The target is the putative pre-16S rRNA nuclease from the Parcubacteria group.

Target sequence: MKILAIDYGEKRIGLAVGDSGSKIAFSRGIIQNSAHVYEELKKFCVKESIEKIIVGLPLSLSGEDSEQTKGTRVFAERLHQEIGAPVEFIDERLTSVQAQKLHPEKEHIDDLAAALLLEQYFRS

Starting nanobody, numbered sequentially along the chain: QVQLQESGGGLVQAGGSLRLSCAVSGITVSSSILYWYRQAPGKQRELVAIISGDIPPEYADSAKGRFTISRDNTKNTVYLQMDNLKPEDTAVYYCNALRGITQYWGQGTQVTVSS

Backbone model:
């Protein structure tokens, strides 16, 4: 099963792809969160034969939605509507995603964060 | 219809133990991320524990060494074993599940720890 992982942000979206058989995640770059993002992602999903999408969910310590959390939920809902693939959240508070986001030599780490989300999903 | 039903709360003396249960229907605990939160009167709700898949559970600092989250996939139930309870553990405890893109909350169970 081909799986797309997304690290969603207001300005940029990081992408990673992997196969549930091999359980290996590959970074697939960063796209801009523009008005055309859903069309771009739809084309990407067709090109990569994506069958499931996972999205990192940045929950606050209380489990209440921050503004970033709310934006992520709206994005995931519309992504499901536009693409029709199953969409699942994974909790970013579960470990390795945050460790990679502290990587000092990367200017933009969004696609590396997406790859770590996908690796975490494979371990669940 | 998804339902989460907490039970096992009550009044206990300091130093005592309680086991909370969260019976889940409509979704499977094995395919969900499960949480315990708590909220004391007049305070912000706080995370207590997380269990997901086969990875080690995560705990808030206030719970480490005293509380244990676990699950029984055949009973579709999540547990919180609370040992060496303190008055500051007095709160409503909530079970929460994340499945797909949806979070589900229980109604909560009151835990009261007397000195």
């Amino acid at each position: 099963m081909k799986i797309l992982a997304i690290d969603y942000g207001e300005k940029r979206i990081g992408l990673a792809v992997g196969d549930s058989g091999s359980k290996i995640a590959f970074s697939r770059g960063i796209i801009q969160n523009s008005a055309h993002v859903y069309e771009e992602l739809k084309k990407f999903c067709v090109k990569e034969s994506i069958e499931k999408i996972i999205v990192g969910l940045p929950l606050s310590l209380s489990g209440e939605d921050s503004e970033q959390t709310k934006g992520t939920r709206v994005f995931a809902e519309r992504l499901h509507q536009e693409i029709g693939a199953p969409v699942e959240f994974i909790d970013e508070r579960l470990t390795s995603v945050q460790a990679q986001k502290l990587h000092p030599e990367k200017e933009h780490i969004d696609d590396l964060a997406a790859a770590l989300l996908l690796e975490q999903y494979f371990r669940s | 219809q998804v339902q989460l039903q907490e039970s096992g709360g009550g009044l206990v003396q300091a130093g005592g133990s309680l086991r909370l249960s969260c019976a889940v229907s409509g979704i499977t605990v094995s395919s969900s991320i499960l949480y315990w939160y708590r909220q004391a009167p007049g305070k912000q709700r706080e995370l207590v524990a997380i269990i997901s898949g086969d990875i080690p559970p995560e705990y808030a600092d206030s719970a480490k060494g005293r509380f244990t989250i676990s699950r029984d996939n055949t009973k579709n139930t999540v547990y919180l074993q609370m040992d060496n309870l303190k008055p500051e553990d007095t709160a409503v405890y909530y079970c929460n599940a994340l499945r797909g893109i949806t979070q589900y909350w229980g109604q909560g169970t009151q835990v009261t720890v007397s000195s």

All structures and binding outcomes here were computed, and none was measured.

## Round 1: S52G and I101A

Together, S52G and I101A were predicted to be harmful. In the starting binder, S52 in CDR2 only grazed the target's L94 and S124, while I101 in CDR3 lay against the target's E77, V87, E88 and F89. The variant could not be placed reliably. Alanine may have left that partly hydrophobic patch poorly covered, but the two effects could not be separated.

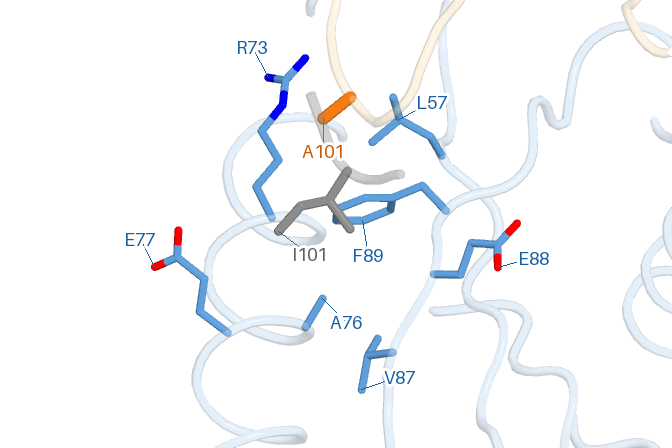
I101A beside target residues including E77, V87 and F89, with the old side chain gray, the new one orange and the target's residues blue. Dashes in these pictures mark polar contacts in a single prediction; a bond that most other predictions lack is treated as absent in the text.

## Round 2: Y35Q and I101V

Pairing Y35Q with I101V gave a large predicted loss. The binder's Y35, in CDR1, had both rested against the target's D91 and hydrogen-bonded to it. Glutamine can donate a hydrogen bond but lacks the rigid ring, and valine trims a carbon from position 101. No dependable pose emerged, and either substitution could have been responsible.

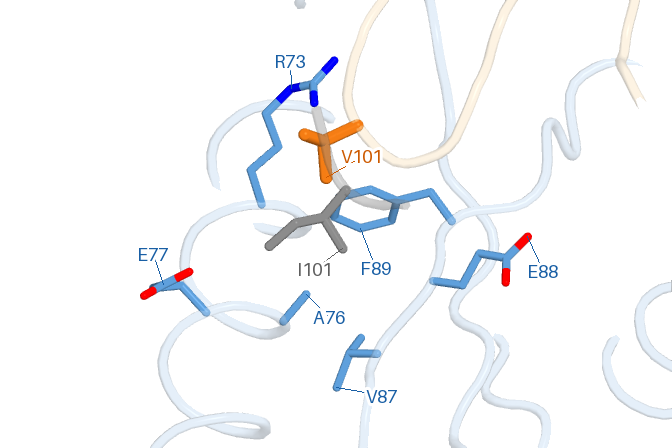
I101V near the target's A76, E77, V87 and F89.

## Round 3: E58W and I101L

E58W with I101L was expected to enhance affinity, and this variant became the running best. The binder's L101 kept isoleucine's contacts with the target's V87, E88 and F89, and met A76 in place of E77. Leucine branches farther from the backbone, which may suit this hollow between helix and strand.

In CDR2, E58 had brushed the target's L94, and W58 touched L94 and R93 just as lightly. The binder's framework residue L47 also came to rest against R93. Neither substitution was tried alone, so the credit belonged to the pair.

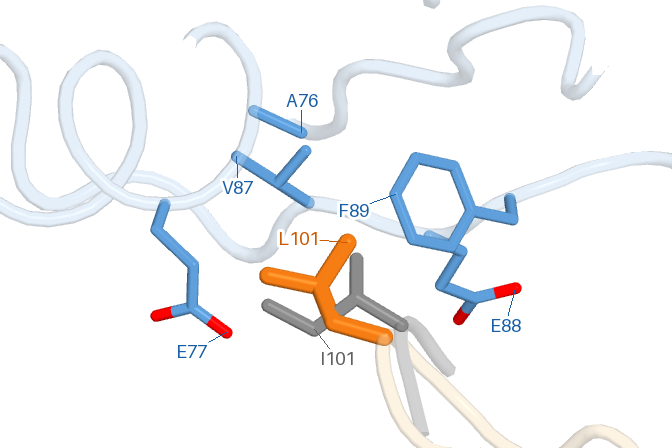
I101L with the target's A76, E77, V87, E88 and F89.

## Round 4: L101Y

L101Y made the nanobody much less likely to bind, by the model. Leucine had fitted against the target's A76 and the V87 to F89 strand, whereas tyrosine yielded no credible complex. A rigid ring tipped with a hydroxyl may be a poor match for that surface.

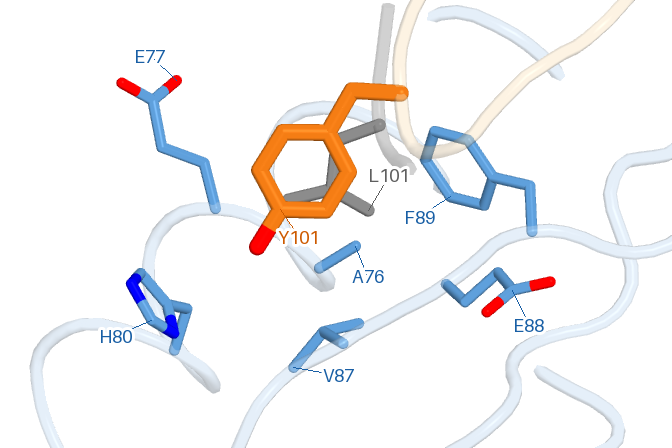
L101Y near the target's A76, H80, V87 and F89.

## Round 5: I50N

Predicted binding was sharply reduced by I50N. The binder's I50, in CDR2, had leaned on the target's R93 and L94, and with asparagine the pose became uncertain. A likely explanation is that a polar amide is costly to bury beside a leucine.

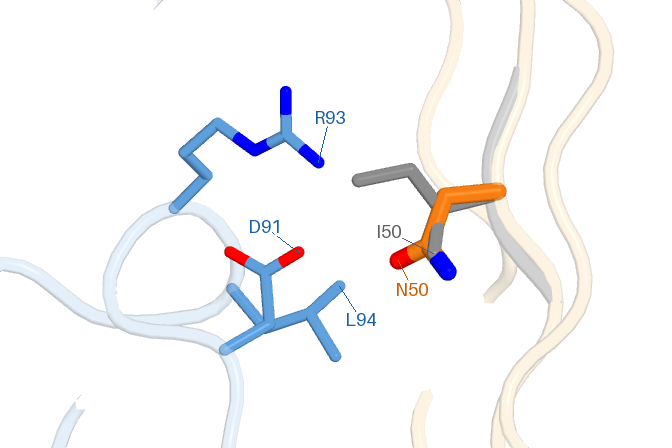
I50N, with the variant laid onto the earlier design's pose, beside the target's D91, R93 and L94.

## Round 6: I55L and L101W

The combination of I55L and L101W was a predicted loss. In CDR2, the binder's position 55 kept its contact with the target's L94 and exchanged R123 for Q120. W101 lay against the target's A76, E77, V87 and F89 and hydrogen-bonded to the V87 backbone, but gave up E88.

Elsewhere, the binder's W105 reached the target's G63, while the binder's L98 lost the target's F89, hinting that CDR3 had shifted to make room. Since tryptophan still docked, size alone could not explain the tyrosine result in round 4.

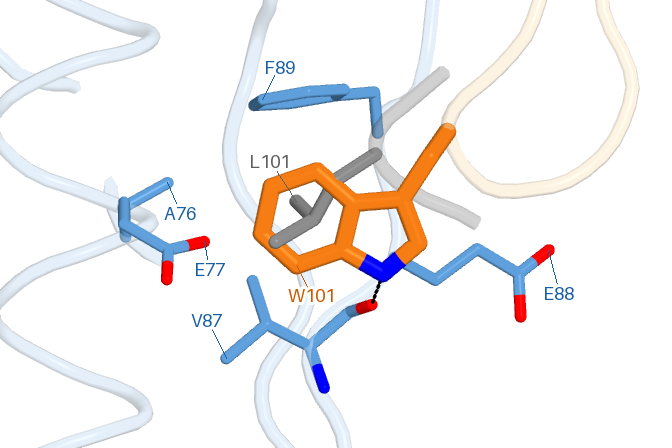
L101W among the target's A76, E77, V87, E88 and F89.

## Round 7: L98Y

L98Y was predicted to be very harmful. The binder's L98, in CDR3, had nestled against the target's L57 and F89, a hydrophobic pairing well suited to leucine. The variant had no reliable placement, possibly because tyrosine was too long or too polar for that space.

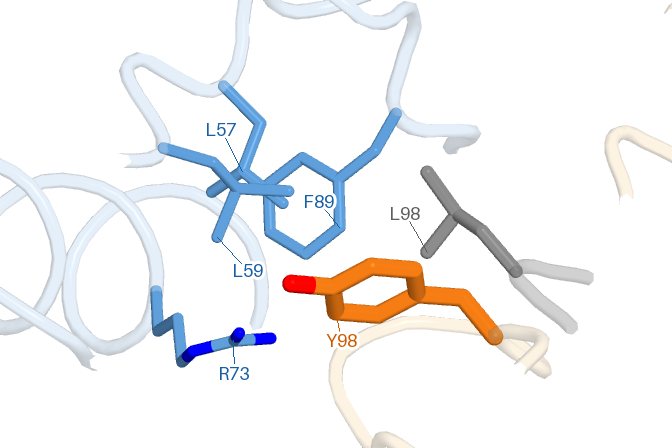
L98Y, with the variant laid onto the earlier design's pose, near the target's L57, L59, R73 and F89.

## Round 8: I50V and L101Y

I50V plus L101Y was expected to reduce affinity greatly. The model could not settle on a pose to replace the one in which the binder's I50 met the target's R93 and L94, and L101 met the patch around V87. L101Y had produced a large predicted loss by itself, so little could be learned about valine at 50.

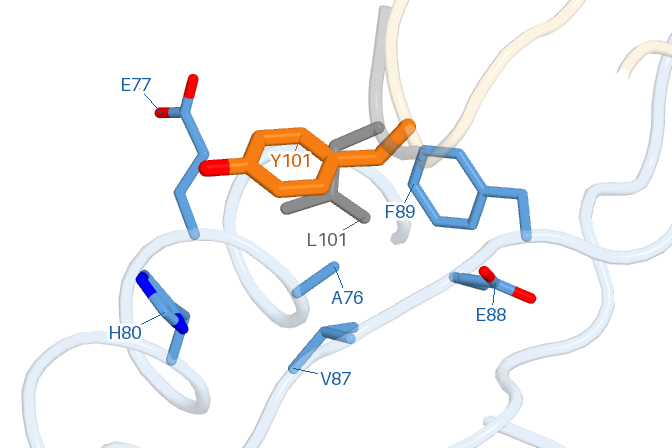
L101Y alongside the target's A76, E77, H80 and F89.

## Round 9: G53A

With G53A, predicted binding was reduced. The binder's G53, in CDR2, had skimmed the target's S124, and alanine skimmed R123 instead. Farther away, the binder's L47 lost its contact with the target's R93, and L101 lost A76. This suggested a small shift of the whole binder, though the contacts did not reveal why a methyl group would cause it.

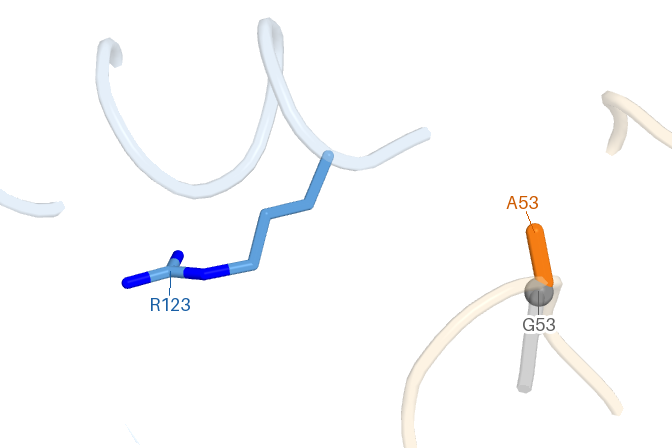
G53A near the target's R123, with the old binder laid onto the new pose.

## Round 10: I50A and G53D

I50A and G53D together left predicted binding essentially unchanged. The binder's A50 still touched the target's L94 but no longer R93, which L47 also lost. Meanwhile, D53 made firmer contact with the target's S124 than glycine had, and the binder's W58 settled against L94.

Gains and losses may have cancelled. At least in this combination, position 50 accepted a small nonpolar residue and position 53 did not require glycine. Neither substitution was kept.

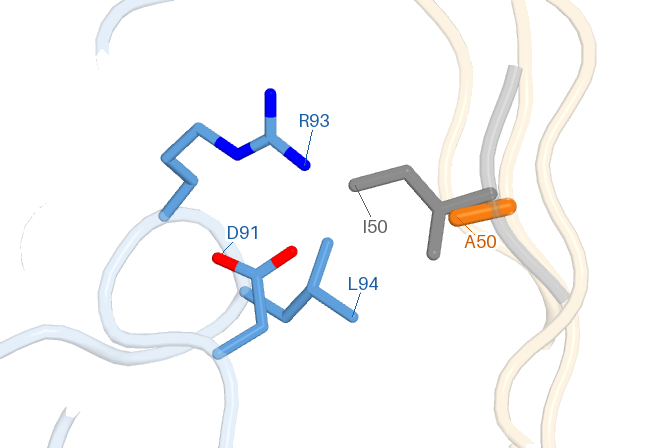
I50A next to the target's D91, R93 and L94.

## Round 11: T28S

T28S was predicted to be harmless, without improving on the running best, and was not carried forward. Neither threonine nor serine at this CDR1 position made steady contact with the target, consistent with a conservative change away from the interface.

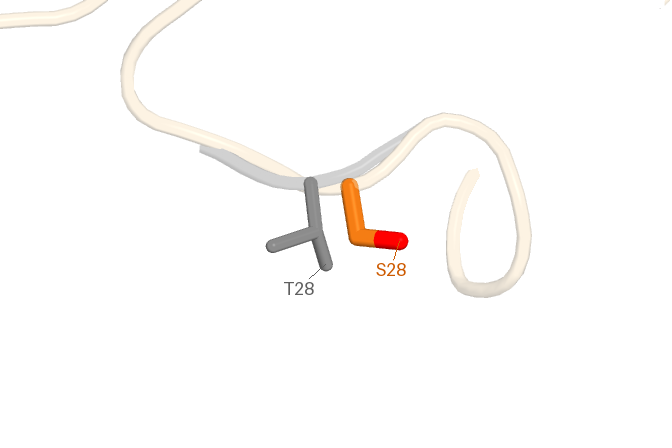
T28S, with no target residue close enough to be drawn.

## Round 12: I55L

On its own, I55L made no real difference to predicted binding and was not adopted. The binder's I55 had touched the target's L94 and R123, while leucine touched Q120 and R123. Either isomer apparently could rest against the carbon stems of these long polar side chains. This also pointed to L101W as the likelier cause of the predicted loss in round 6.

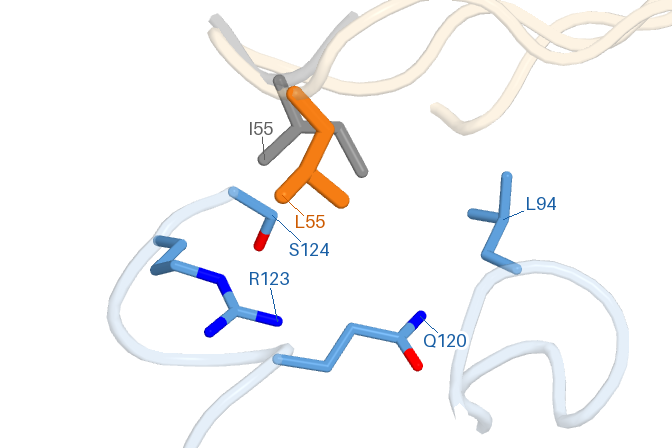
I55L beside the target's L94, Q120, R123 and S124.

## Round 13: Y35N and L101F

A large predicted loss followed Y35N with L101F. Asparagine is probably too short to reproduce the hold of the binder's Y35 on the target's D91, and phenylalanine put a ring where leucine had met A76 and V87. Without a trustworthy pose, the blame could not be divided.

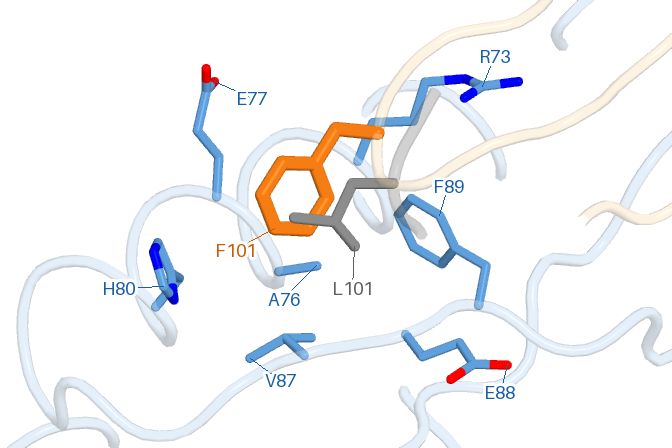
L101F near the target's A76, H80, V87 and F89.

## Round 14: T102G

T102G was predicted to be helpful and joined the running best. This CDR3 position had no steady target contact before or after, so the contacts did not explain the gain. Glycine allows backbone angles that threonine disfavors, and it may have eased the loop's fit next to the binder's L101.

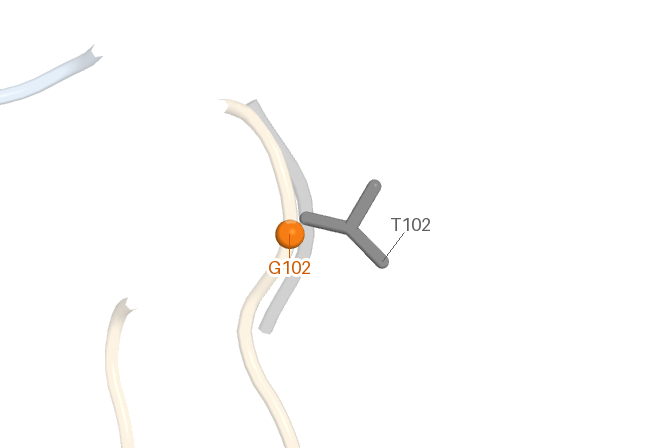
T102G, with no target residue near enough to be shown.

## Round 15: Q103V

By the model, Q103V made the nanobody less likely to bind. The binder's Q103, in CDR3, had hydrogen-bonded to the target's R73, and valine only grazed it. A short hydrocarbon side chain cannot accept a hydrogen bond from arginine, which plausibly accounted for the difference.

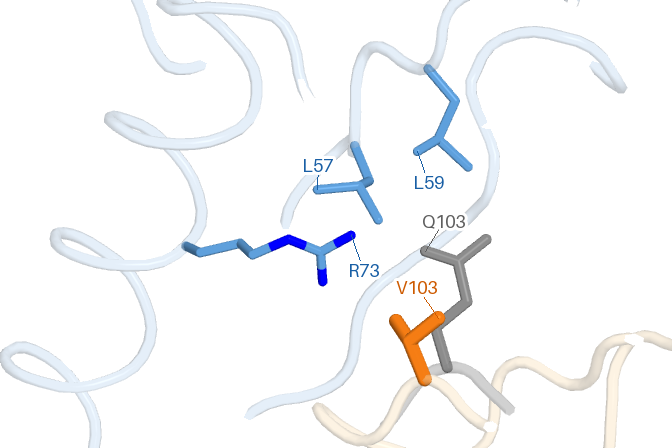
Q103V with the target's L57, L59 and R73.

## Round 16: G100P

G100P was expected to reduce affinity severely. The binder's G100, in CDR3, had made a backbone-to-backbone hydrogen bond with the target's F89. Proline retained a bond of that kind and added contact with the target's E88, so the contacts alone did not explain the result. Its ring may have strained a loop that needs glycine's freedom.

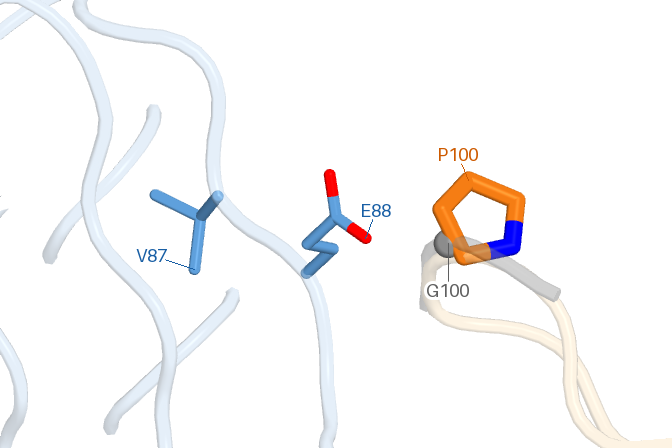
G100P beside the target's V87 and E88.

## Round 17: I50M and S52Y

I50M with S52Y brought a predicted gain, and both entered the running best. The binder's M50 lay against the target's L94, as isoleucine had in the preceding design. Where S52 had only brushed the target's L94 and S124, Y52 pressed against both and hydrogen-bonded to S124.

Tyrosine seems well matched here, offering a ring to the leucine and a hydroxyl to the serine. The new contacts were at position 52, but no variant isolated its contribution from that of M50.

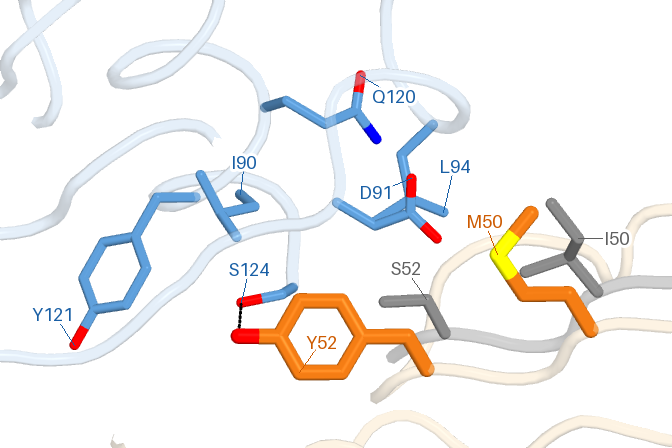
S52Y and I50M near target residues including D91, L94, Y121 and S124.

## Round 18: Y35N and G100Y

Predicted binding fell steeply with Y35N and G100Y, and no convincing pose was found. Y35N removed the ring and hydroxyl that had engaged the target's D91. G100Y added bulk and restricted the backbone where the binder had bonded to the target's F89. Either could have disrupted the fit.

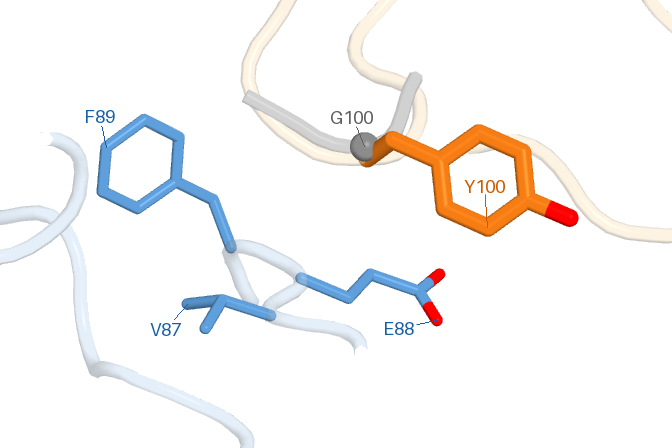
G100Y against the target's V87, E88 and F89.

## Round 19: I55V and L98F

I55V together with L98F was predicted to be strongly harmful. The binder's shorter V55 only skimmed the target's Q120 and R123, where isoleucine had rested firmly. F98 kept the target's L57 and F89 and extended to I90 and D91. The binder's L47 regained the target's R93, while W105 lost G63.

The broader contact at 98 may have reflected crowding, in line with round 7, although the weakened contact at 55 could also have mattered.

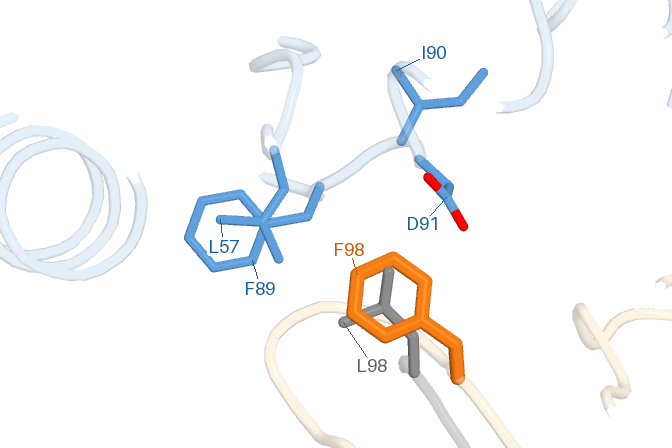
L98F with the target's L57, F89, I90 and D91.

## The final design

The overall best was the round 17 design, carrying I50M, S52Y, E58W, I101L and T102G. It had a confidently modelled interface and was a large predicted gain over the starting nanobody.

Final sequence: QVQLQESGGGLVQAGGSLRLSCAVSGITVSSSILYWYRQAPGKQRELVAMIYGDIPPWYADSAKGRFTISRDNTKNTVYLQMDNLKPEDTAVYYCNALRGLGQYWGQGTQVTVSS

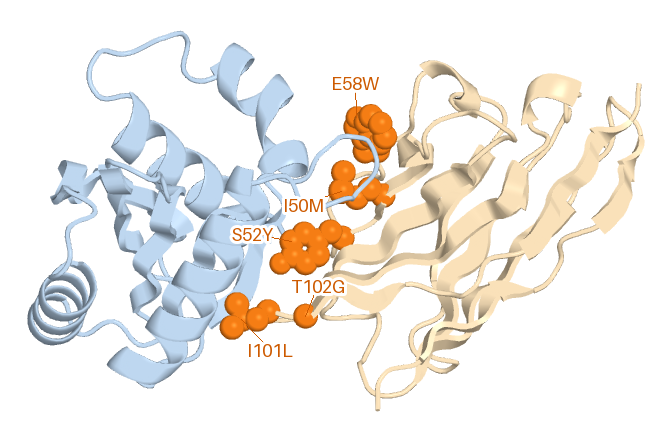
The whole final complex, with the target pale blue, the binder pale orange and the side chains that differ from the start as orange spheres.

## What this target wants from a binder

The predictions favor a CDR3 fitted closely to the target's V87 to F89 strand. That means leucine at binder position 98 against the target's L57 and F89, glycine at 100 for the backbone pairing, and leucine at 101 between the strand and the target's A76 and E77. Glycine was preferred at 102, and glutamine at 103 supplied a hydrogen bond to the target's R73.

Around the target's L94 and S124, the model favors a nonpolar residue at 50 and tyrosine at 52, best seen as the M50 and Y52 pair. Isoleucine or leucine suits 55, facing the target's Q120 and R123. W58 came with a predicted gain, but its own role remained unclear.

The binder's Y35 appears worth keeping for the target's D91, although it was only ever replaced alongside another substitution. The binder's framework residues Y37, Q44, R45, L47 and W105 engaged the target's L61 to G63 loop, with Y37 also bonding to R93, but none was varied.

The predictions argue against aromatic residues at 98 and 101, proline at 100, asparagine at 50, alanine at 53 and valine at 103. Added contact was not enough by itself, since P100 and F98 each touched more of the target in designs with much lower predicted affinity.